Designing a nanobody against ribonuclease VapC

Target, bacterial ribonuclease VapC: MNVVDTSGWLAYFAGEPNAKHFAPALQTPQELVVPTVTLYEVFKVVLRESSESAALQAVAAMQKGTVVDLSPKLALAASKLSLQHALPMADAIILATAQAFEATLWTQDAHFKGLDGVKYVVKK

Starting nanobody, numbered sequentially along the chain: QVQLQESGGGLVQAGGSLRLSCAGSGRLSDPDGLAWFRQAPGKEREFVSSINTLYDLIVYRDSVKGRFTIARDNAANAVYLQMNSLKPEDTAVYYCAARDLLRNKSYWGQGTQVTVSS

This is the structural model for those sequences.
Amino acid sequence: MNVVDTSGWLAYFAGEPNAKHFAPALQTPQELVVPTVTLYEVFKVVLRESSESAALQAVAAMQKGTVVDLSPKLALAASKLSLQHALPMADAIILATAQAFEATLWTQDAHFKGLDGVKYVVKK
Amino acid sequence: QVQLQESGGGLVQAGGSLRLSCAGSGRLSDPDGLAWFRQAPGKEREFVSSINTLYDLIVYRDSVKGRFTIARDNAANAVYLQMNSLKPEDTAVYYCAARDLLRNKSYWGQGTQVTVSS
């Protein structure tokens, strides 16, 4: 099971140097969990930096994975992680989602560096 | 104190079937997720299947989809993995895992050996 945060998705779509690091997780949609907050963040970034057509295409590709919403229990777990690790709200929700599925979190966001269950790569 | 115990492993010929069981004890009465993982010698532990109770979702590793079935028996406080059409590449130690999300804890069994001969 895999979760990729917003930084990993954007690196993949943009063909950034780290795209090859994220590709295995993103090309196995049967084992991919996508938090709804990640759809929000990717759509917003692509809409701002490109077009609505490109943003819709990006989120359509993301939805080949299993999309999961923020449940009440997941929200409580995310707020505990936010305080424990000094994570922004979106990052804490993404991490809590990965933990709920025993999934590996793939990221290039330094907020996650050194956390259990996280595969972090430095942004190139 | 929570303990998980796997059973049902063994030696089977390719094409055969096994049913793994995982029983829990202690305070783990309603986990947020139950999963099977496996590890072959010299390889990293890999995901096999899970039941997520927060979202009522069942997920399978792509290579076992259609051959393996995960099921939960709430009355027995147990989870099962029915493994059909077994292949030599399914040979591994199989681990049961349970997630308690609010306590931020995962519980692991000691594992059960599955060996598939050709």

All structures and binding effects here were computed, not measured, and may be mistaken.

1. The first mutant was A98S/R99S/S106A, in CDR3. Ala98 grazed target Glu102, Arg99 hydrogen-bonded to target Gln99 and lay against Glu102, and Ser106 hydrogen-bonded to Glu102. The mutant was predicted to impair binding and had no reliable pose. Losing two hydrogen-bonding side chains was a plausible cause, though no mutation was isolated.

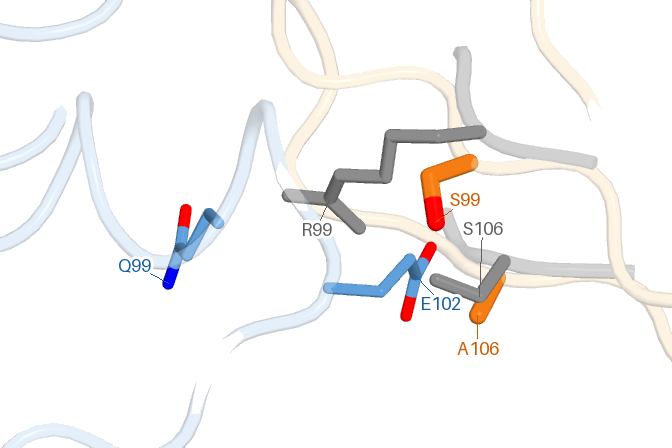
R99S and S106A overlaid on the baseline pose, with old side chains gray, new ones orange, and target Gln99 and Glu102 blue. Here and below, any dashes link polar atoms that lie close in one sampled model; only those that persist from model to model count as bonds in the text.

2. L54P/V59I/S106R changed residues touching target Lys73, Met1 and Glu102, respectively. The combination was predicted to destabilize the complex, and its placement was uncertain. Proline may have strained the CDR2 loop, but any of the three could have contributed.

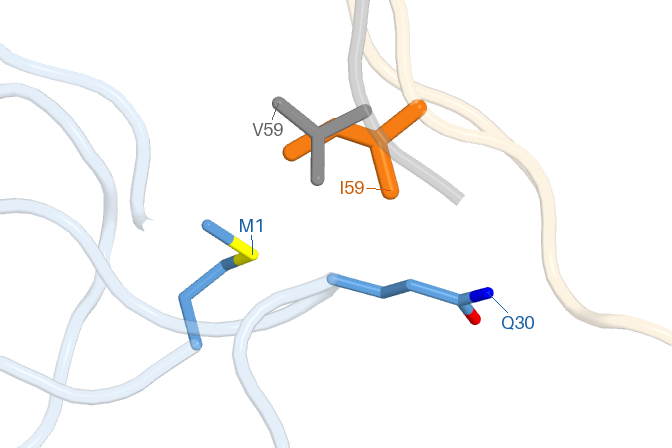
V59I with target Met1 and Gln30.

3. R103E reversed the charge of a CDR3 residue with no lasting target contact. Predicted binding was essentially unchanged, and the baseline stayed. Glu103 only brushed target Lys80, apparently too loosely for their opposite charges to matter.

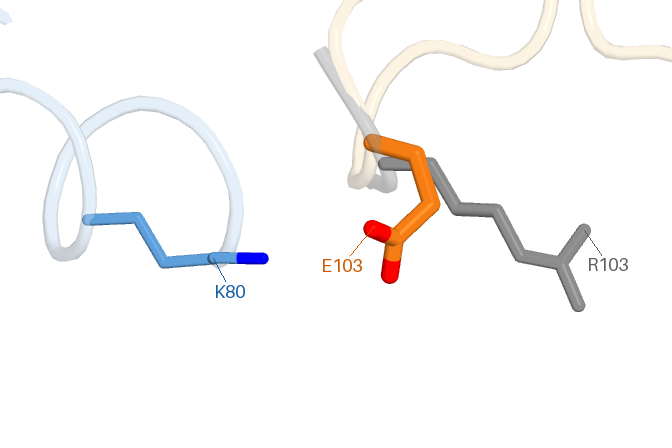
R103E with target Lys80.

4. L101R replaced a CDR3 leucine nestled against target Leu74, Ala77, Gln99 and Ala100. It was predicted to impair binding, with no dependable pose. This largely nonpolar patch probably could not accommodate a long, charged side chain.

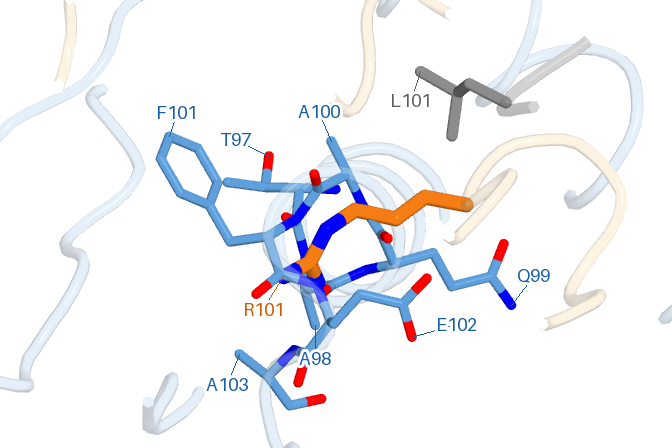
L101R overlaid on the baseline pose, near target Gln99, Ala100 and Phe101.

5. Y55F/V59S/L101F altered the same leucine, the valine on target Met1, and Tyr55, which lay on target Val68, Asp69, Ser71 and Phe101 and hydrogen-bonded to the Asp69 backbone. Destabilization of the complex was predicted, and no clear pose emerged. The missing tyrosine hydroxyl, reduced packing at 59 or crowding at 101 could each have been responsible.

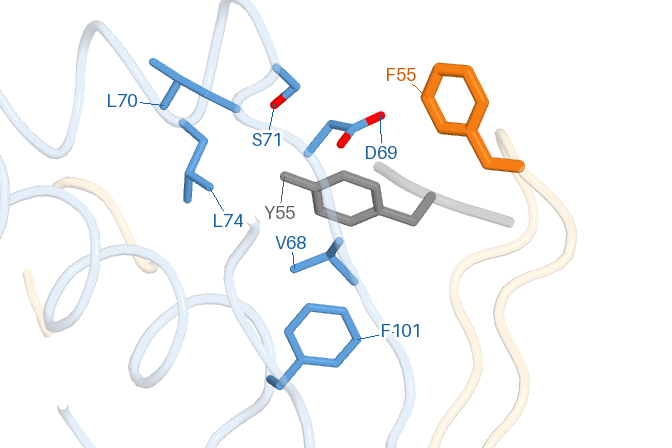
Y55F overlaid on the baseline pose, among target Val68, Asp69, Ser71 and Phe101.

6. N52F replaced a CDR2 asparagine that hydrogen-bonded to the backbone of target Ala100 and touched target Phe101. This mutant was predicted to impair binding and could not be placed reliably. A phenyl ring cannot make that hydrogen bond and was probably too bulky.

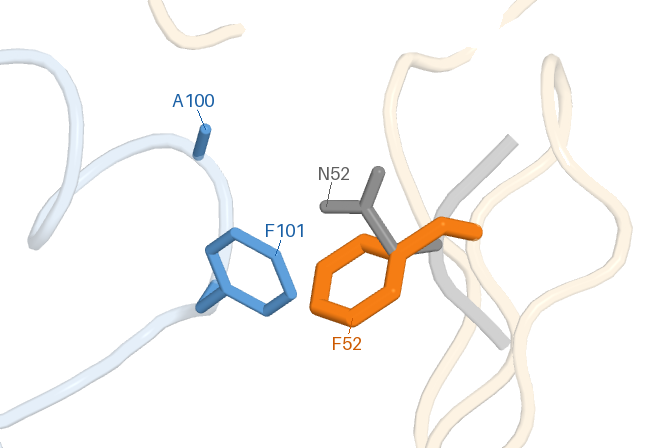
N52F overlaid on the baseline pose, beside target Ala100 and Phe101.

7. T53S removed a methyl group from a CDR2 residue that made no persistent target contact. It was predicted to stabilize the complex and became the baseline. Ser53 also stayed clear of the target. Elsewhere, Tyr55 and Asn104 gained hydrogen bonds to target Ser71 and the Ala77 backbone, and Leu101 reached target Lys73. Asn52 and Arg99 lost their bonds to the target backbone, and Leu54 loosened from Lys73. This mixed exchange did not clearly explain the gain.

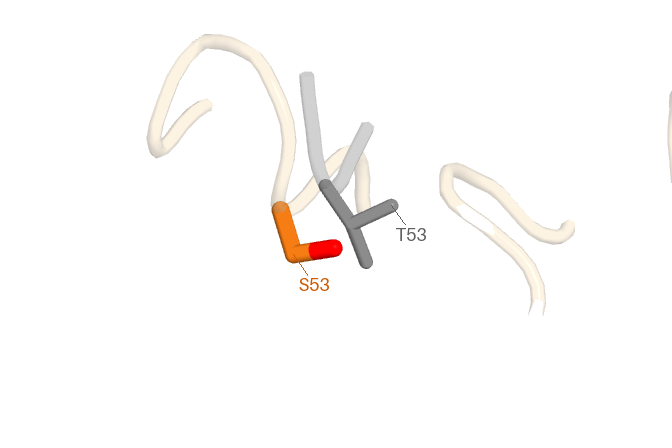
T53S, with no target residue close enough to draw.

8. N104L replaced the CDR3 asparagine that bonded to the backbone of target Ala77 and touched Leu81. Binding was predicted to improve, and the mutation was carried forward. Leu104 rested on target Ala77, Lys80 and Leu81. Covering this helical surface, including the hydrocarbon part of the lysine, apparently outweighed the lost hydrogen bond.

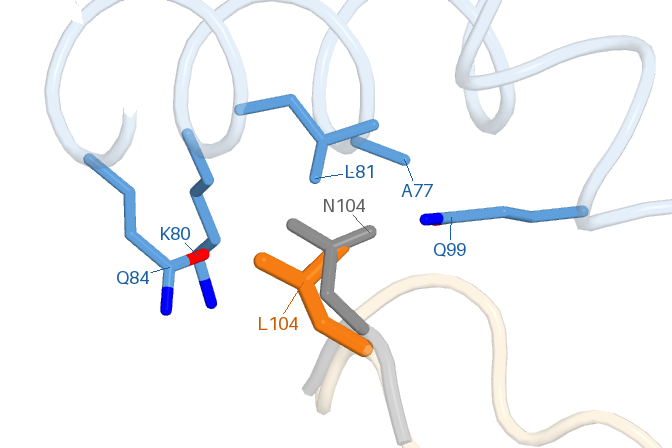
N104L with target Ala77, Lys80 and Leu81.

9. L54V/Y55E changed neighbors in CDR2. Leu54 skimmed target Ser71 and Lys73, while Tyr55 covered target Val68, Ser71 and Phe101 and hydrogen-bonded to Ser71 and the Asp69 backbone. The pair was predicted to destabilize the complex severely, leaving no trustworthy pose. Exchanging a well-packed ring for a negative charge near Asp69 was the likelier cause, though it was not tested alone.

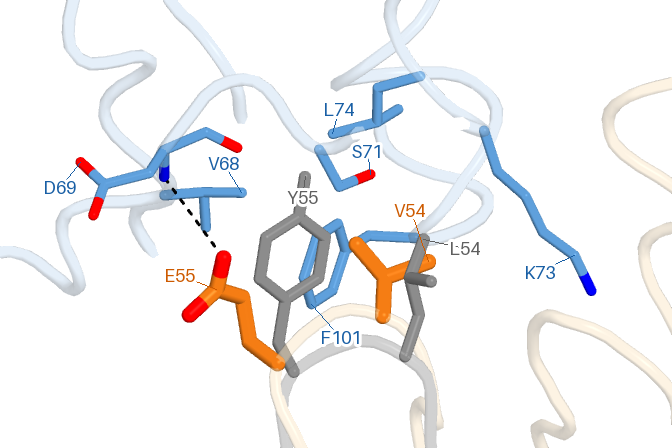
L54V and Y55E with target Val68, Asp69, Ser71, Lys73 and Phe101.

10. The next mutant was N52D/L57R/L102N. Asn52 again bonded to the backbone of target Ala100, and Leu57 touched target Thr66 and Phe101. Leu102 lay on target Lys73 and Leu76, its backbone bonded to Lys80. Predicted binding was greatly impaired, and the pose was unresolved. Aspartate lacks asparagine's hydrogen-bond donor, and asparagine at 102 would suit nonpolar packing poorly, but the effects could not be separated.

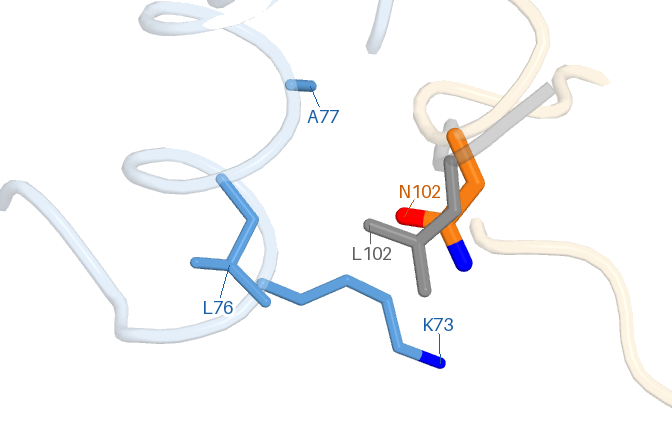
L102N overlaid on the baseline pose, near target Lys73, Leu76 and Ala77.

11. G33V/L54V/S106R touched all three CDRs. Gly33 had no regular target contact, Leu54 skimmed target Ser71 and Lys73, and Ser106 hydrogen-bonded to target Glu102. The mutant was predicted to stabilize the complex and became the baseline. Val33 packed on target Ala100, Val54 met target Leu74, and Arg106 formed a salt bridge with Glu102. Phe47, Tyr55 and Val59 gained packing, while Asn52 and Leu57 lost some and Tyr55 lost its bond to Ser71. Added nonpolar contact and charge pairing probably helped, with individual shares unknown. L54V and S106R had each appeared in an unfavorable mutant, showing how little a combination says about its members.

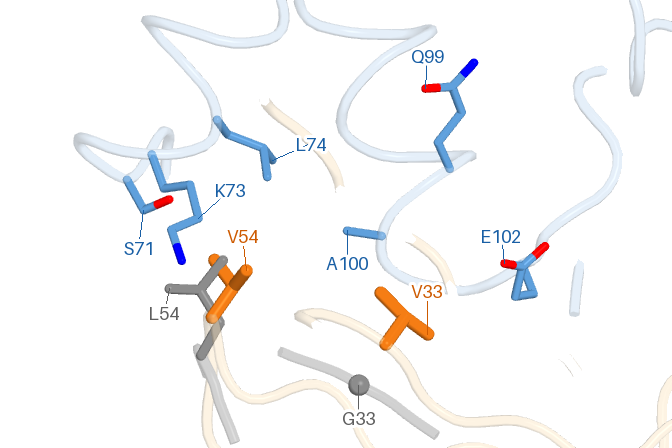
L54V and G33V with target Lys73, Leu74 and Ala100.

12. S50N/R99M changed a serine that grazed target Phe101 and the arginine that now bonded to the backbone of target Gln99 and formed a salt bridge with Glu102. A large impairment of binding was predicted. Asn50 still only grazed Phe101, and Met99 scarcely reached either of arginine's partners. Phe47, Leu101 and Leu102 also lost contacts. Methionine offers length without charge or hydrogen-bond donors, which probably mattered.

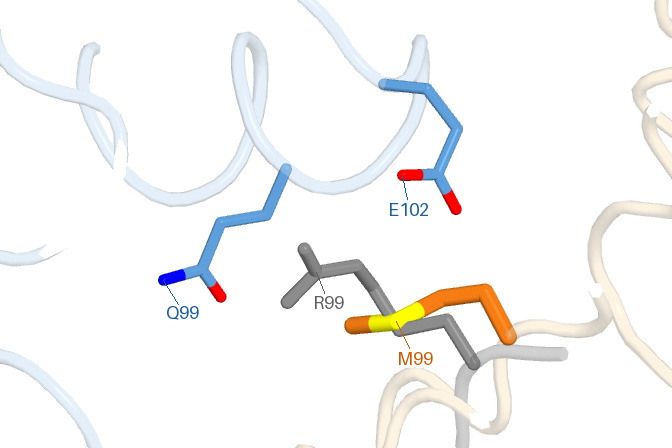
R99M with target Gln99 and Glu102.

13. R99Q/L101V changed that arginine together with the leucine packed on target Gln99 and Ala100. It was predicted to destabilize the complex strongly, and no convincing pose was found. Glutamine cannot form a salt bridge and valine has less reach, so both may have contributed.

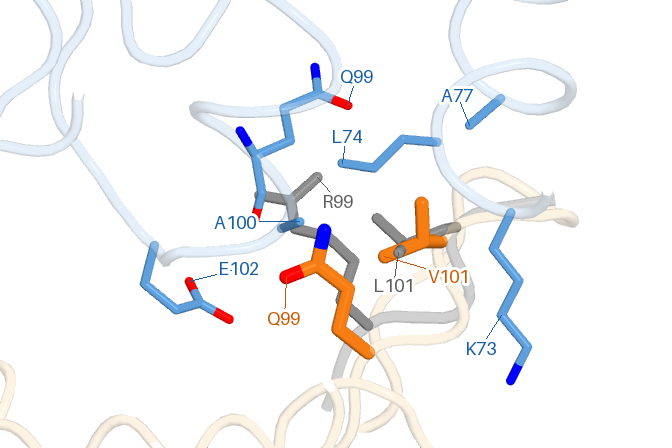
R99Q and L101V with target Gln99, Ala100 and Glu102.

14. R99S alone replaced the arginine that engaged target Gln99 and Glu102. This single mutation was predicted to impair binding severely. Ser99 hydrogen-bonded to Glu102, but the salt bridge and Gln99 contacts were gone, and binder Leu101 and Leu102 lost packing. Arginine's reach and charge therefore seemed to hold the neighboring CDR3 residues against the target as well.

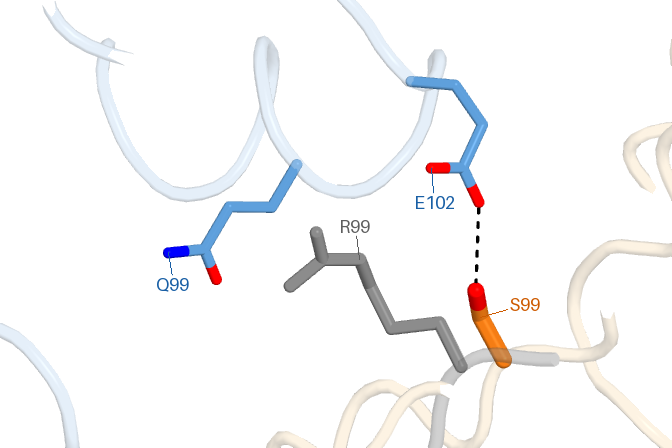
R99S with target Gln99 and Glu102.

15. P31M/L57K changed a CDR1 proline with no stable target contact and a CDR2 leucine resting on target Phe101. The pair was predicted to improve binding and became the baseline. Met31 stayed off the target, and Lys57 still packed on Phe101, presumably through its hydrocarbon stem. These contacts did not explain the improvement.

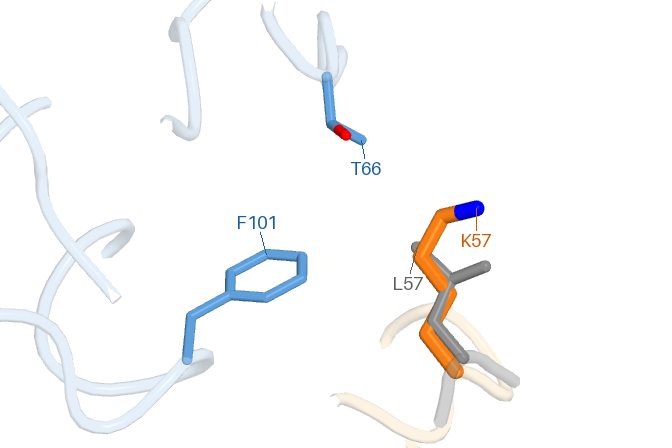
L57K with target Thr66 and Phe101.

16. R106H replaced an arginine that by now formed salt bridges with target Glu102 and Asp116. The predicted stability of the complex hardly moved, and the baseline kept arginine. His106 hydrogen-bonded to Glu102 and packed against it, which may have offset the lost charge pairs.

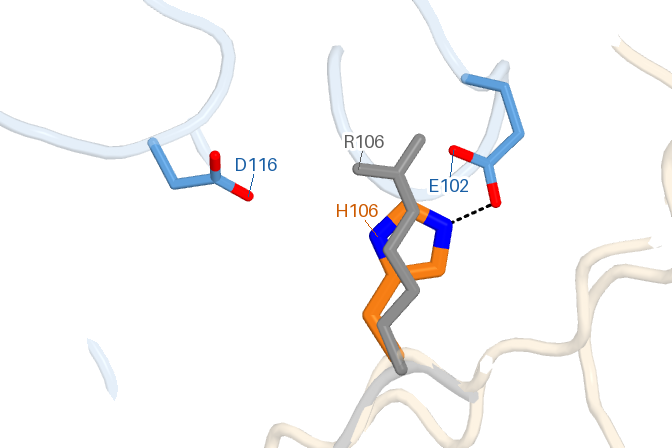
R106H with target Glu102 and Asp116.

17. L102I changed the leucine lying on target Lys73, Leu76 and Ala77, with its backbone bonded to Lys80. No appreciable change in binding was predicted, so leucine stayed. Ile102 kept all these contacts, suggesting that the helix surface accepted either branching pattern.

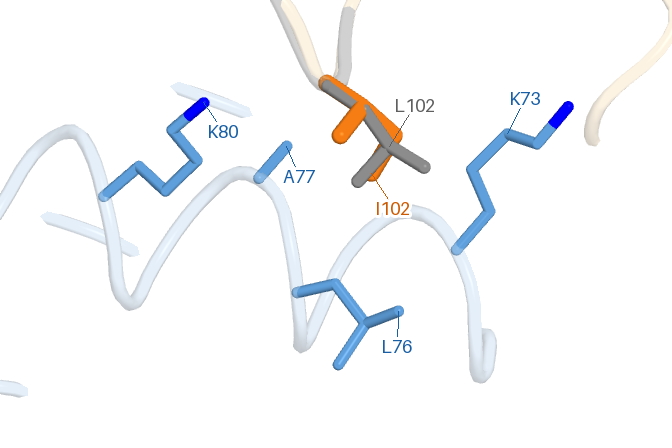
L102I with target Lys73, Leu76, Ala77 and Lys80.

18. V33I enlarged the CDR1 valine on target Ala100. It was predicted to leave binding about the same and was not retained. Ile33 also packed only on Ala100, so its extra carbon apparently added little.

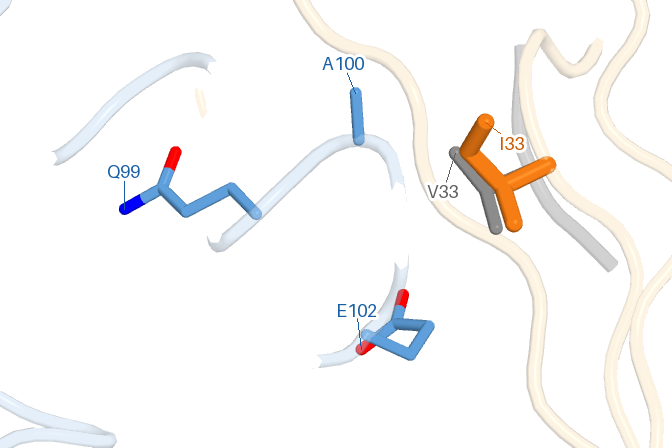
V33I with target Gln99, Ala100 and Glu102.

The best design was mutant 15, which carried P31M/G33V/T53S/L54V/L57K/N104L/S106R. It had a confidently modelled interface and was predicted to bind far better than the starting nanobody.

Final sequence: QVQLQESGGGLVQAGGSLRLSCAGSGRLSDMDVLAWFRQAPGKEREFVSSINSVYDKIVYRDSVKGRFTIARDNAANAVYLQMNSLKPEDTAVYYCAARDLLRLKRYWGQGTQVTVSS

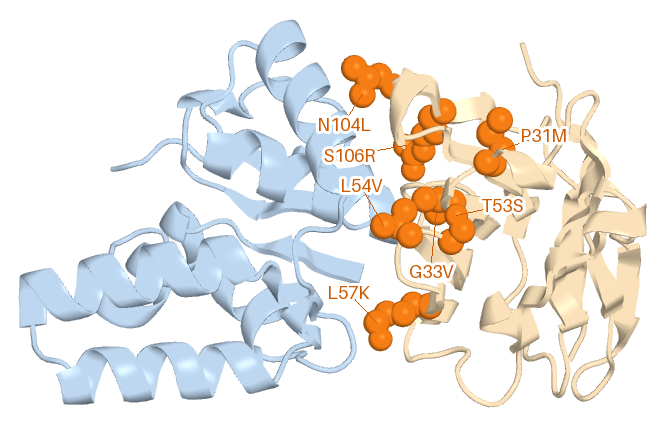
The final complex, with the target pale blue, the binder pale orange and side chains that differ from the start as orange spheres.

Against this target, the predictions favor arginine at binder position 99, reaching target Gln99 and Glu102. Every mutant that replaced it fared worse. The same acidic region accepts arginine or histidine at 106. Binder Asp32 and Glu44 add salt bridges to target Lys73 and Lys119, though neither was varied.

The predictions also favor aliphatic side chains on the target's helices: leucine at 101 against Gln99 and Ala100, leucine or isoleucine at 102 along Lys73, Leu76 and Ala77, leucine at 104 on Lys80 and Leu81, and valine or isoleucine at 33 on Ala100. In CDR2, they favor keeping Asn52 bonded to the target's Ala100 backbone and Tyr55 spread over target Val68, Asp69, Ser71, Leu74 and Phe101.

The changes most clearly disfavored are a short, neutral residue at 99, arginine at 101 and a bulky ring at 52. Acidic residues at 52 or 55 and asparagine at 102 also look risky, although that evidence comes only from combined mutations.